Designing a nanobody against a DUF4440 domain

A protein surface that mixes oily side chains with exposed backbone and charged groups poses an awkward chemical problem. A binder gains by shielding nonpolar atoms from water, but pays for every polar group it buries without a partner. The site studied here, on a DUF4440 domain-containing protein from Oxalobacteraceae, was such a mixture, assembled from helices, strands and loops. All structures and effects on binding were predicted by computation, and none was measured in an experiment.

Target sequence: MRKSIKSFVTAIYLVTFAAMSPVMATDQNTDWEAQVRKADDAYWHDFNFSHSTALKAYLTSDVEFYHDLGGSIIGYEALAKVNAGMDDAKNRGRRMVVPETLRILPMRKGKDIYGALVMGEHDFFSTESGKVVKRTLRASFTHLMLLQDGAWKIARIYSYEHKPVTDTDK

Starting nanobody: QVQLVESGGGLVRPGGSLRLSCAASGSNFEGLAMGWYRQAPGKQRELVARITVDGRPNYADSVKGRFTISRDNAKNAVYLQMNSLKPEDTAVYYCNAFFVFVSDLPYWGQGTQVTVSS

Structure prediction before any mutation:
């Protein structure tokens, strides 16, 4: 008549902690949105506060700018000439993204991300002595960003739906 | 800041011509989109013509074919050639500009009077 005694095998369990997670295949594609967001933020910071020559690092050589009322500026050299006008503090306001309107969408070739659309709204501000005085306009913007030589650069700039703000606006 | 100064207004007979000039100062003329507005007594200010930073004109229907807007980046100026003038063109003509990167409200000149009468 039965019974057998069962032995329990004690499992030794080893907890290792990884000092650093392995980088995923296609590292540019695993963190692309954060990279695009960082590049966009850096561009607008330098647009607002830096000498216009700082903007070269963010732009493709074939960059194009389109304004719904003001027309177009085609090529880096033409855009750089207009950017240099902002080096006179009297000609400089401030542009700030409206954070809740920001969208970043991938541009794909197969599984690979070669670009991004950065879309949203900007508030425009007048300044006095480098300090914000008044919100003046709101506009929509779209950037086509391309990944070139490991850097996110703006290839196309669209600024549109420019309208004055009112006292009832946010 | 940009300052705009109009000139070239005056008295002219119907069918005559005038050329308005707007001189811009304060640098960065290449980034200014510019235009002409007019205001007759008791009326709202209305668009006459505008010109983009890349030189593309647009006209009100009432002046199309009679008026020509142009820009000269070397002289920091915009011009309005007004031909075949009518009594209905009598108004104060205002130059206007805005900078395409810093969307402050438009800059306005002081205006120049155009009077078309027999």
């Amino acid at each position: 008549m039965r019974k057998s005694i069962k032995s329990f095998v004690t499992a030794i369990y080893l907890v290792t902690f990884a000092a650093m997670s392995p980088v995923m295949a296609t590292d540019q594609n695993t963190d692309w949105e954060a990279q695009v967001r960082k590049a966009d933020d850096a561009y607008w910071h330098d647009f607002n506060f830096s000498h216009s020559t700082a903007l070269k690092a963010y732009l493709t050589s074939d960059v194009e700018f389109y304004h719904d009322l003001g027309g177009s500026i085609i090529g880096y050299e033409a855009l750089a000439k207009v950017n240099a006008g902002m080096d006179d503090a009297k000609n400089r306001g401030r542009r700030m993204v409206v954070p809740e309107t920001l969208r970043i969408l991938p541009m794909r070739k197969g599984k690979d991300i070669y670009g991004a659309l950065v879309m949203g709204e900007h508030d425009f501000f007048s300044t006095e002595s480098g300090k914000v005085v008044k919100r003046t306009l709101r506009a929509s913007f779209t950037h086509l960003m391309l990944l070139q030589d490991g850097a996110w650069k703006i290839a196309r700039i669209y600024s549109y739906e420019h309208k004055p703000v009112t006292d009832t606006d946010k | 800041q940009v300052q705009l100064v109009e000139s070239g207004g005056g008295l002219v007979r119907p069918g005559g011509s005038l050329r308005l000039s707007c001189a811009a100062s304060g640098s960065n003329f290449e980034g200014l989109a510019m235009g002409w507005y007019r205001q007759a007594p008791g009326k709202q200010r209305e668009l006459v013509a505008r010109i983009t930073v890349d030189g593309r004109p647009n006209y009100a229907d009432s002046v199309k074919g009679r008026f020509t807007i142009s820009r000269d980046n070397a002289k920091n100026a915009v011009y309005l050639q007004m031909n075949s003038l009518k009594p209905e063109d009598t108004a104060v003509y205002y130059c206007n500009a805005f900078f395409v990167f810093v969307s402050d409200l438009p800059y306005w000149g002081q205006g120049t009077q155009v009077t078309v009468s027999s």

Residues are numbered sequentially along each chain, without an antibody numbering scheme. In the starting model, the nanobody's CDR3 loop reached the target's Phe47, Phe65, Phe124 and Leu137. CDR2 lay along target residues Gly70 to Ile73, and CDR1 sat by the helix carrying the target's Lys81 and Gly85. A script chose the changes, all in the nanobody, and each candidate was compared with the parent sequence, meaning the best design up to that point.

1. Phe98Met/Ser103Ala ranked lower than the parent sequence. In CDR3, Phe98 had rested against the target's His67, Leu69 and Gly70, whereas methionine kept Leu69 and turned toward Leu137 and His162. Ser103 had touched the target's Phe124 and Leu137 and made a backbone hydrogen bond to Thr136, but alanine only grazed the surface. The nanobody's Gln1 also lost its backbone bond to the target's Lys90. Looser packing along CDR3 was a plausible cause, though neither change could be blamed alone.

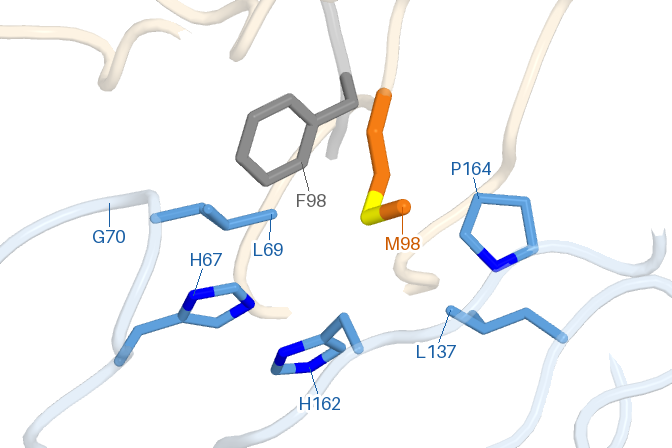
Phe98Met near the target's His67, Leu69, Gly70, Leu137 and His162, with the old side chain gray, the new one orange and target residues blue. Throughout, dashed lines are the polar contacts of just the one model drawn; a bond that most other predictions lack is treated as absent in the text.

2. With Val53Gln/Val100Asn, the candidate ranked far lower. Val53 in CDR2 had formed a backbone hydrogen bond with the target's Gly70 and leaned on Gly71 and Ile73. Val100 in CDR3 had covered the target's Phe65, His67 and Gly70. No reliable binding arrangement was predicted with the two amides in place. Amides shed water reluctantly, so either might have been a poor substitute for a small, branched hydrocarbon.

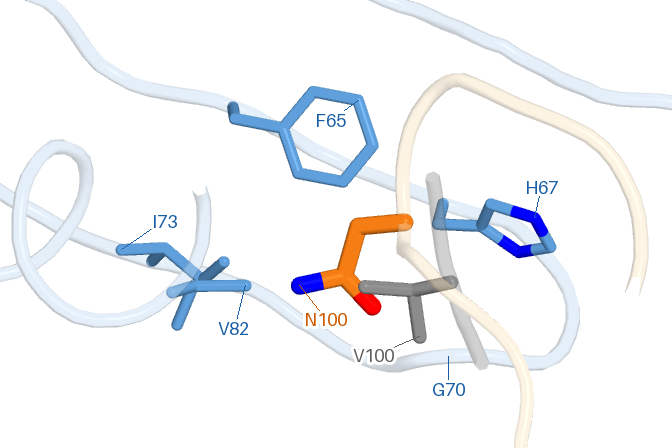
Val100Asn beside the target's Phe65, His67, Gly70, Ile73 and Val82.

3. The single change Gly31Leu ranked far lower. This CDR1 glycine had only brushed the target's Val82, and leucine found no lasting contact. The nanobody shifted, losing the contacts of its Gln1, Asn28 and Glu30 with the target's Lys90, Gly85 and Lys81, respectively. Glycine takes little room and permits unusual backbone angles, so it may have mattered for the shape or placement of the loop despite its meager contact.

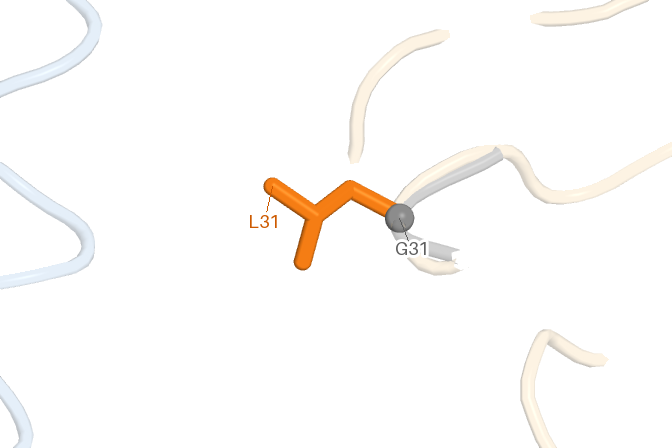
Gly31Leu, with the earlier nanobody superimposed on the candidate and no target residue drawn.

4. Phe101Glu gave a candidate that ranked far below the parent sequence. This CDR3 ring had occupied a largely hydrophobic pocket formed by the target's Phe47, Phe65, Ile73, Leu79, Val82 and Asn83. With glutamate, the complex could not be modelled with confidence. The likely reason was the cost of stripping water from a carboxylate in a pocket with no positive charge to compensate it.

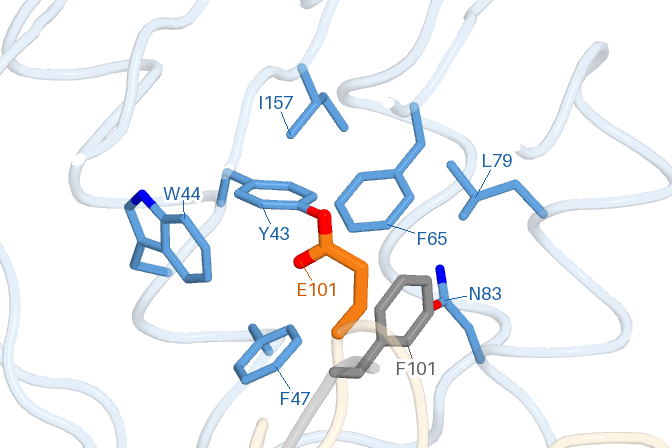
Phe101Glu among target residues including Phe47, Phe65, Leu79 and Asn83.

5. Ser27Val/Val53Lys/Phe101Gln/Ser103Phe ranked far lower and yielded no dependable model of the complex. Valine lacked the hydroxyl of Ser27, a CDR1 residue that had hydrogen-bonded to the target's Asn91. Lysine brought a charge to the position beside the target's Gly71 and Ile73, glutamine replaced the ring in the hydrophobic pocket, and phenylalanine added bulk where serine had met Phe124 and Leu137. The polar residue at 101 was suspect in light of the glutamate result, but the four effects could not be separated.

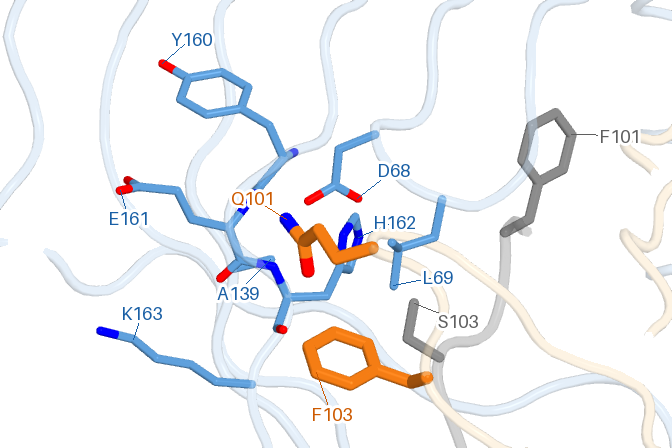
Phe101Gln/Ser103Phe, shown with the target's Asp68, Leu69, Tyr160, Glu161 and His162.

6. The candidate carrying Gly31Phe/Phe99Val/Phe101Ser/Ser103Val ranked far lower, and its placement on the target was uncertain. Gly31 and the CDR3 residue Phe99 had made only glancing contacts, with the target's Val82 and Asn91 respectively. Serine at 101 was probably too small and polar for the pocket, and a large residue at 31 had already proved costly. The two valines, including the one replacing serine beside the target's Phe124 and Leu137, could not be judged against that background.

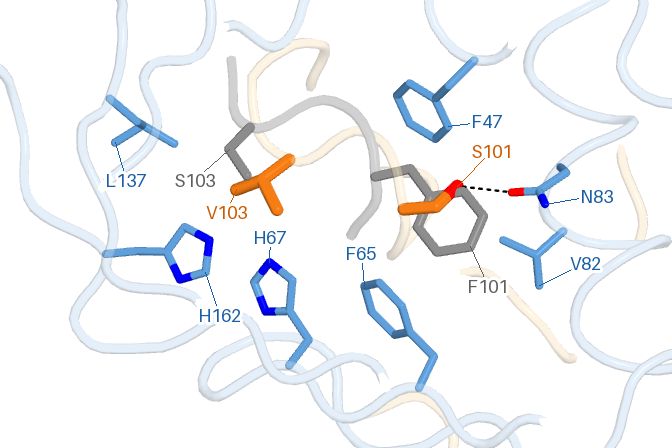
Phe101Ser/Ser103Val near the target's Phe47, Phe65, His67, Val82 and Leu137.

7. Glu30Tyr/Phe99Leu ranked lower. Tyrosine in CDR1 still lay against the target's Lys81, as glutamate had, and leucine at 99 skimmed Asn91 just as phenylalanine had. Elsewhere, the nanobody's Gln1 lost its bond to the target's Lys90, and its Asp54 lost contact with Gly71. Removing a negative charge beside a lysine may have hurt, but the local contacts offered little explanation.

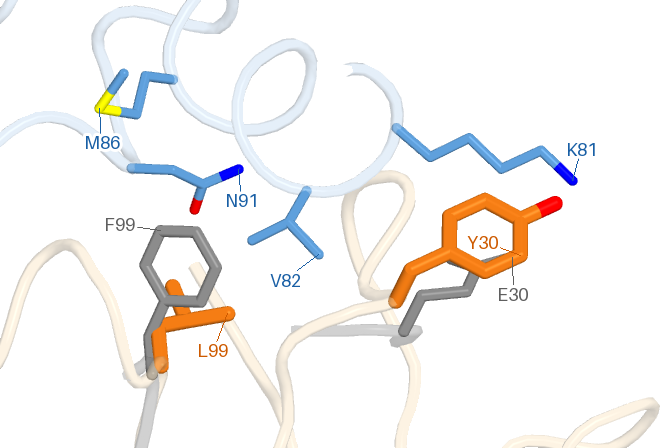
Glu30Tyr/Phe99Leu with the target's Lys81, Val82, Met86 and Asn91.

8. For Ser27Arg/Asp54Asn, the ranking was far lower. Ser27 had been hydrogen-bonded to the target's Asn91, while Asp54 in CDR2 had bonded to both the side chain and the backbone of the target's Ser72. The candidate had no trustworthy docked position. Asparagine resembles aspartate in shape but trades an acceptor oxygen for a donor group, and arginine is much longer than serine, so either could have disturbed a closely fitted polar contact.

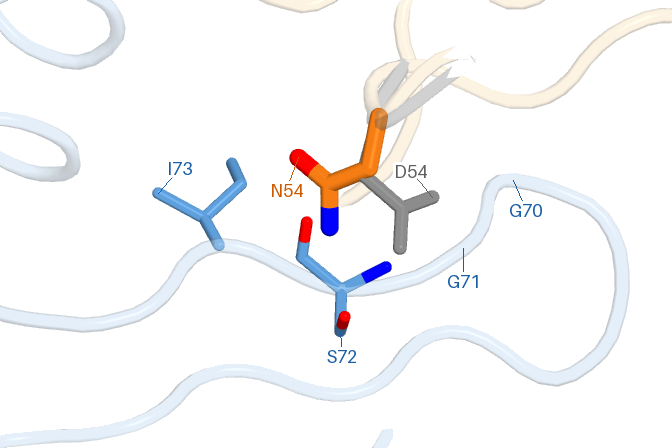
Asp54Asn alongside the target's Gly70, Gly71, Ser72 and Ile73.

9. Ser27Arg/Gly31Leu ranked far lower, with no convincing complex predicted. Both changes enlarged CDR1, one where serine had met the target's Asn91 and the other where glycine had sat near Val82. Because Gly31Leu had been very damaging by itself, this candidate revealed little about arginine at 27.

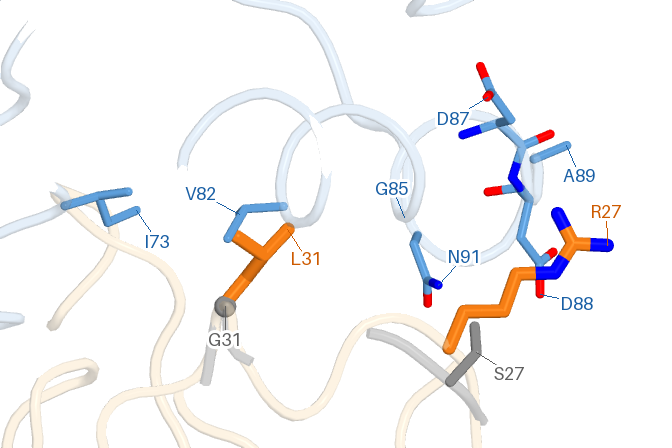
Ser27Arg/Gly31Leu near the target's Val82, Gly85, Asp88, Ala89 and Asn91.

10. Ser103Pro ranked higher and became the new parent sequence. Proline kept the contacts with the target's Phe124 and Leu137 but gave up the backbone bond to Thr136. The nanobody's Val100 gained a backbone hydrogen bond to the target's His67, its Phe99 reached Gly85, and its Gln1 switched from Lys90 to Asp88. Meanwhile, its Phe98 and Phe101 lost touch with the target's His67 and Ile73, respectively. Proline's nonpolar ring restricts the backbone, and it may have held CDR3 in a favorable shape that alanine, valine or phenylalanine would not enforce.

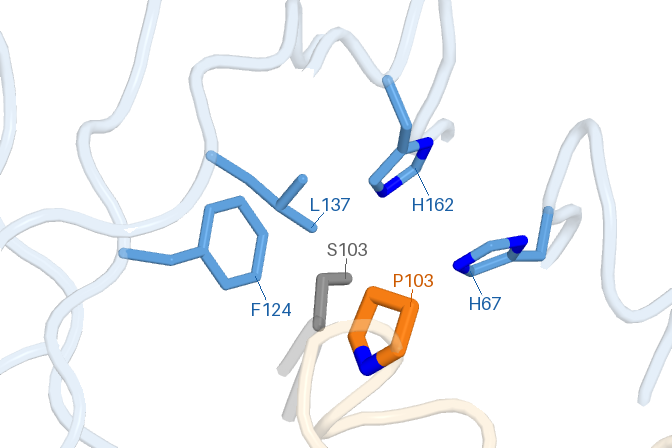
Ser103Pro beside the target's His67, Phe124, Leu137 and His162.

11. Glu30Trp/Gly31Phe/Arg50Leu/Val53Thr ranked far below the new parent sequence and could not be confidently placed on the target. Glu30 and Gly31 had lightly touched the target helix around Lys81 and Val82, and Arg50 in CDR2 had scarcely reached the target's Leu69. Threonine preserved the branching of Val53 but added a hydroxyl at a position adjoining the target's Gly70 and Gly71. Bulk at 31 was again a reasonable suspect, although any of the four changes might have contributed.

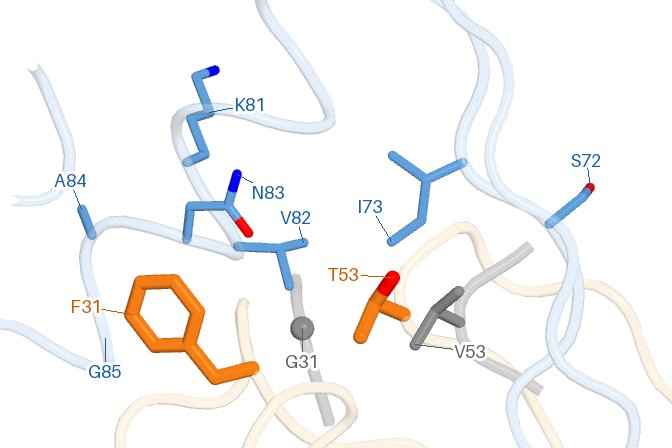
Gly31Phe/Val53Thr with the target's Ser72, Ile73 and the stretch from Lys81 to Gly85.

12. Val53Met/Phe99Asp ranked far lower. Methionine reached the target's Ile73 and Val82 in place of valine's contact with Gly71 and its backbone bond to Gly70. In this parent sequence, Phe99 had settled against the target's Val82, Gly85, Met86 and Asn91, but aspartate held no stable contact. The nanobody moved, gaining some CDR3 contacts while its Gln1 and Asn28 lost hydrogen bonds to the target's Asp88 and Lys81. Losing the CDR2 backbone bond and the nonpolar cover at 99 probably outweighed those gains.

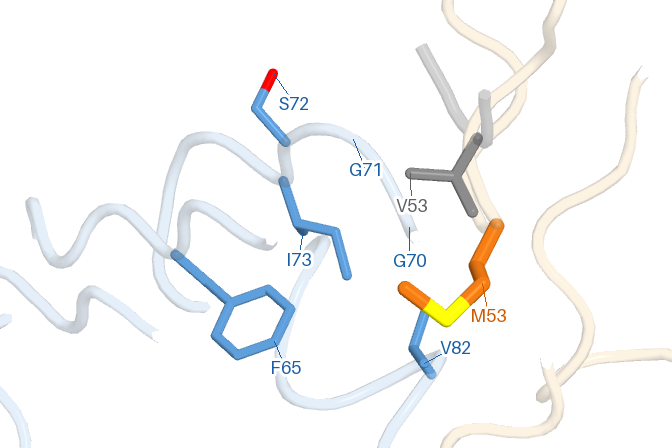
Val53Met near the target's Phe65, Gly70 to Ile73, and Val82.

13. The pair Pro103Ala/Asp104Ser ranked far lower, leaving the binding arrangement unresolved. Pro103 had lain against the target's Phe124 and Leu137, while its CDR3 neighbor Asp104 had hydrogen-bonded to Thr136 and touched Leu137. Alanine removed the ring that had helped in candidate 10, which may have loosened the loop. The share due to serine was unknown.

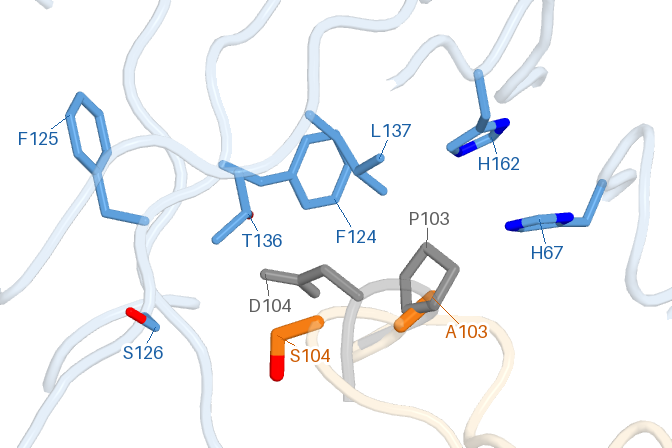
Pro103Ala/Asp104Ser by the target's Phe124, Ser126, Thr136 and Leu137.

14. Phe101Leu/Asp104Gly ranked higher, and both changes were carried forward. Leucine stayed against the target's Phe47, Phe65, Leu79, Val82 and Met86 and picked up Ile73, although the contact with Asn83 and a backbone bond to Arg95 disappeared. Glycine hydrogen-bonded to the target's Thr136 through its backbone and no longer touched Leu137. The nanobody's Ala33 and Val53 gained contacts with the target's Gly70 and Ser72, while its Asp54 drew back from Gly71 and Ser72. Set beside the glutamate, glutamine and serine candidates, this suggested that the pocket needed a sizable hydrophobic group, though not necessarily an aromatic one. Which change produced the gain remained open.

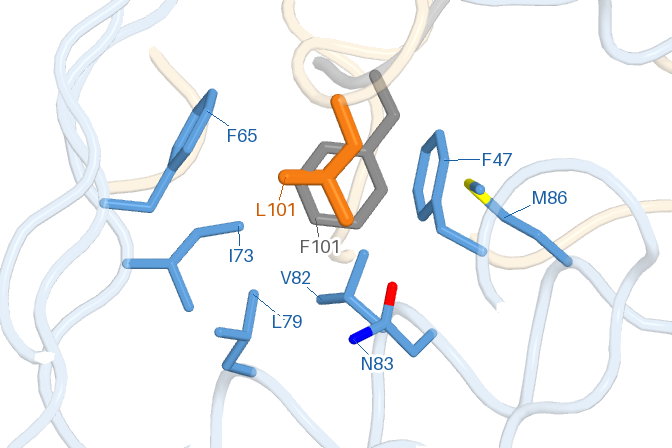
Phe101Leu surrounded by the target's Phe47, Phe65, Ile73, Leu79, Val82, Asn83 and Met86.

15. Asn28Met/Glu30Asp/Arg56Asn/Pro57Thr ranked higher, and all four changes were kept. In CDR1, Asn28 had hydrogen-bonded to the backbone of the target's Lys81 and Val82 and touched Gly85, whereas methionine rested on Ala89. Aspartate preserved the salt bridge that Glu30 had by then formed with the target's Lys81. CDR2 positions 56 and 57 made no persistent target contact before or after. The nanobody's Ser27 gained contact with the target's Gly85 and its Asp54 returned to Gly71 and Ser72, while its Leu101 lost Ile73 and Met86. The outer loops may have seated better, but no single change could be credited.

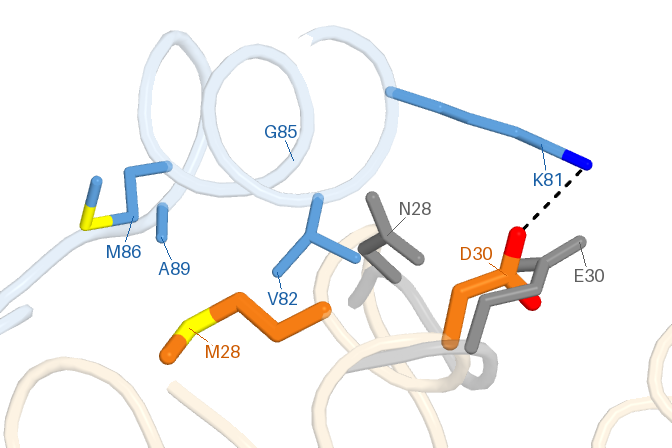
Asn28Met/Glu30Asp with the target's Lys81, Val82, Gly85, Met86 and Ala89.

This last candidate was the best overall. It ranked far higher than the starting nanobody, had a confidently predicted interface, and carried Asn28Met/Glu30Asp/Arg56Asn/Pro57Thr/Phe101Leu/Ser103Pro/Asp104Gly.

Final nanobody: QVQLVESGGGLVRPGGSLRLSCAASGSMFDGLAMGWYRQAPGKQRELVARITVDGNTNYADSVKGRFTISRDNAKNAVYLQMNSLKPEDTAVYYCNAFFVLVPGLPYWGQGTQVTVSS

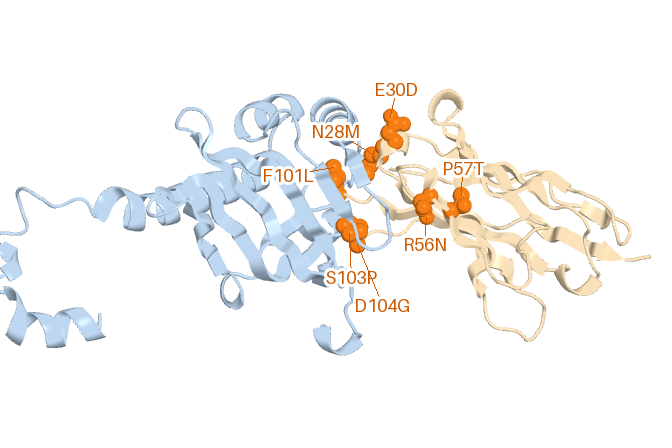
The whole final complex, with the target pale blue, the nanobody pale orange and side chains that differ from the start shown as orange spheres.

The predictions favored a binder built around a hydrophobic CDR3. Position 101 called for leucine or phenylalanine in the pocket lined by the target's Phe47, Phe65, Leu79 and Val82. The nanobody's Phe98, Phe99, Val100 and Val102 covered the surrounding surface, and Pro103, the only change shown to help by itself, lay against the target's Phe124 and Leu137. Glycine at 104 sufficed for a backbone bond to the target's Thr136.

Around that core, the favored designs kept the nanobody's Val53 bonded through its backbone to the target's Gly70, Asp54 paired with the target's Ser72, a small serine at 27, and an acidic residue at 30 facing the target's Lys81. Evidence for these preferences was weaker because it came from combined changes. The clearest things to avoid, according to the predictions, were a charged or polar side chain at 101 and a bulky replacement for Gly31.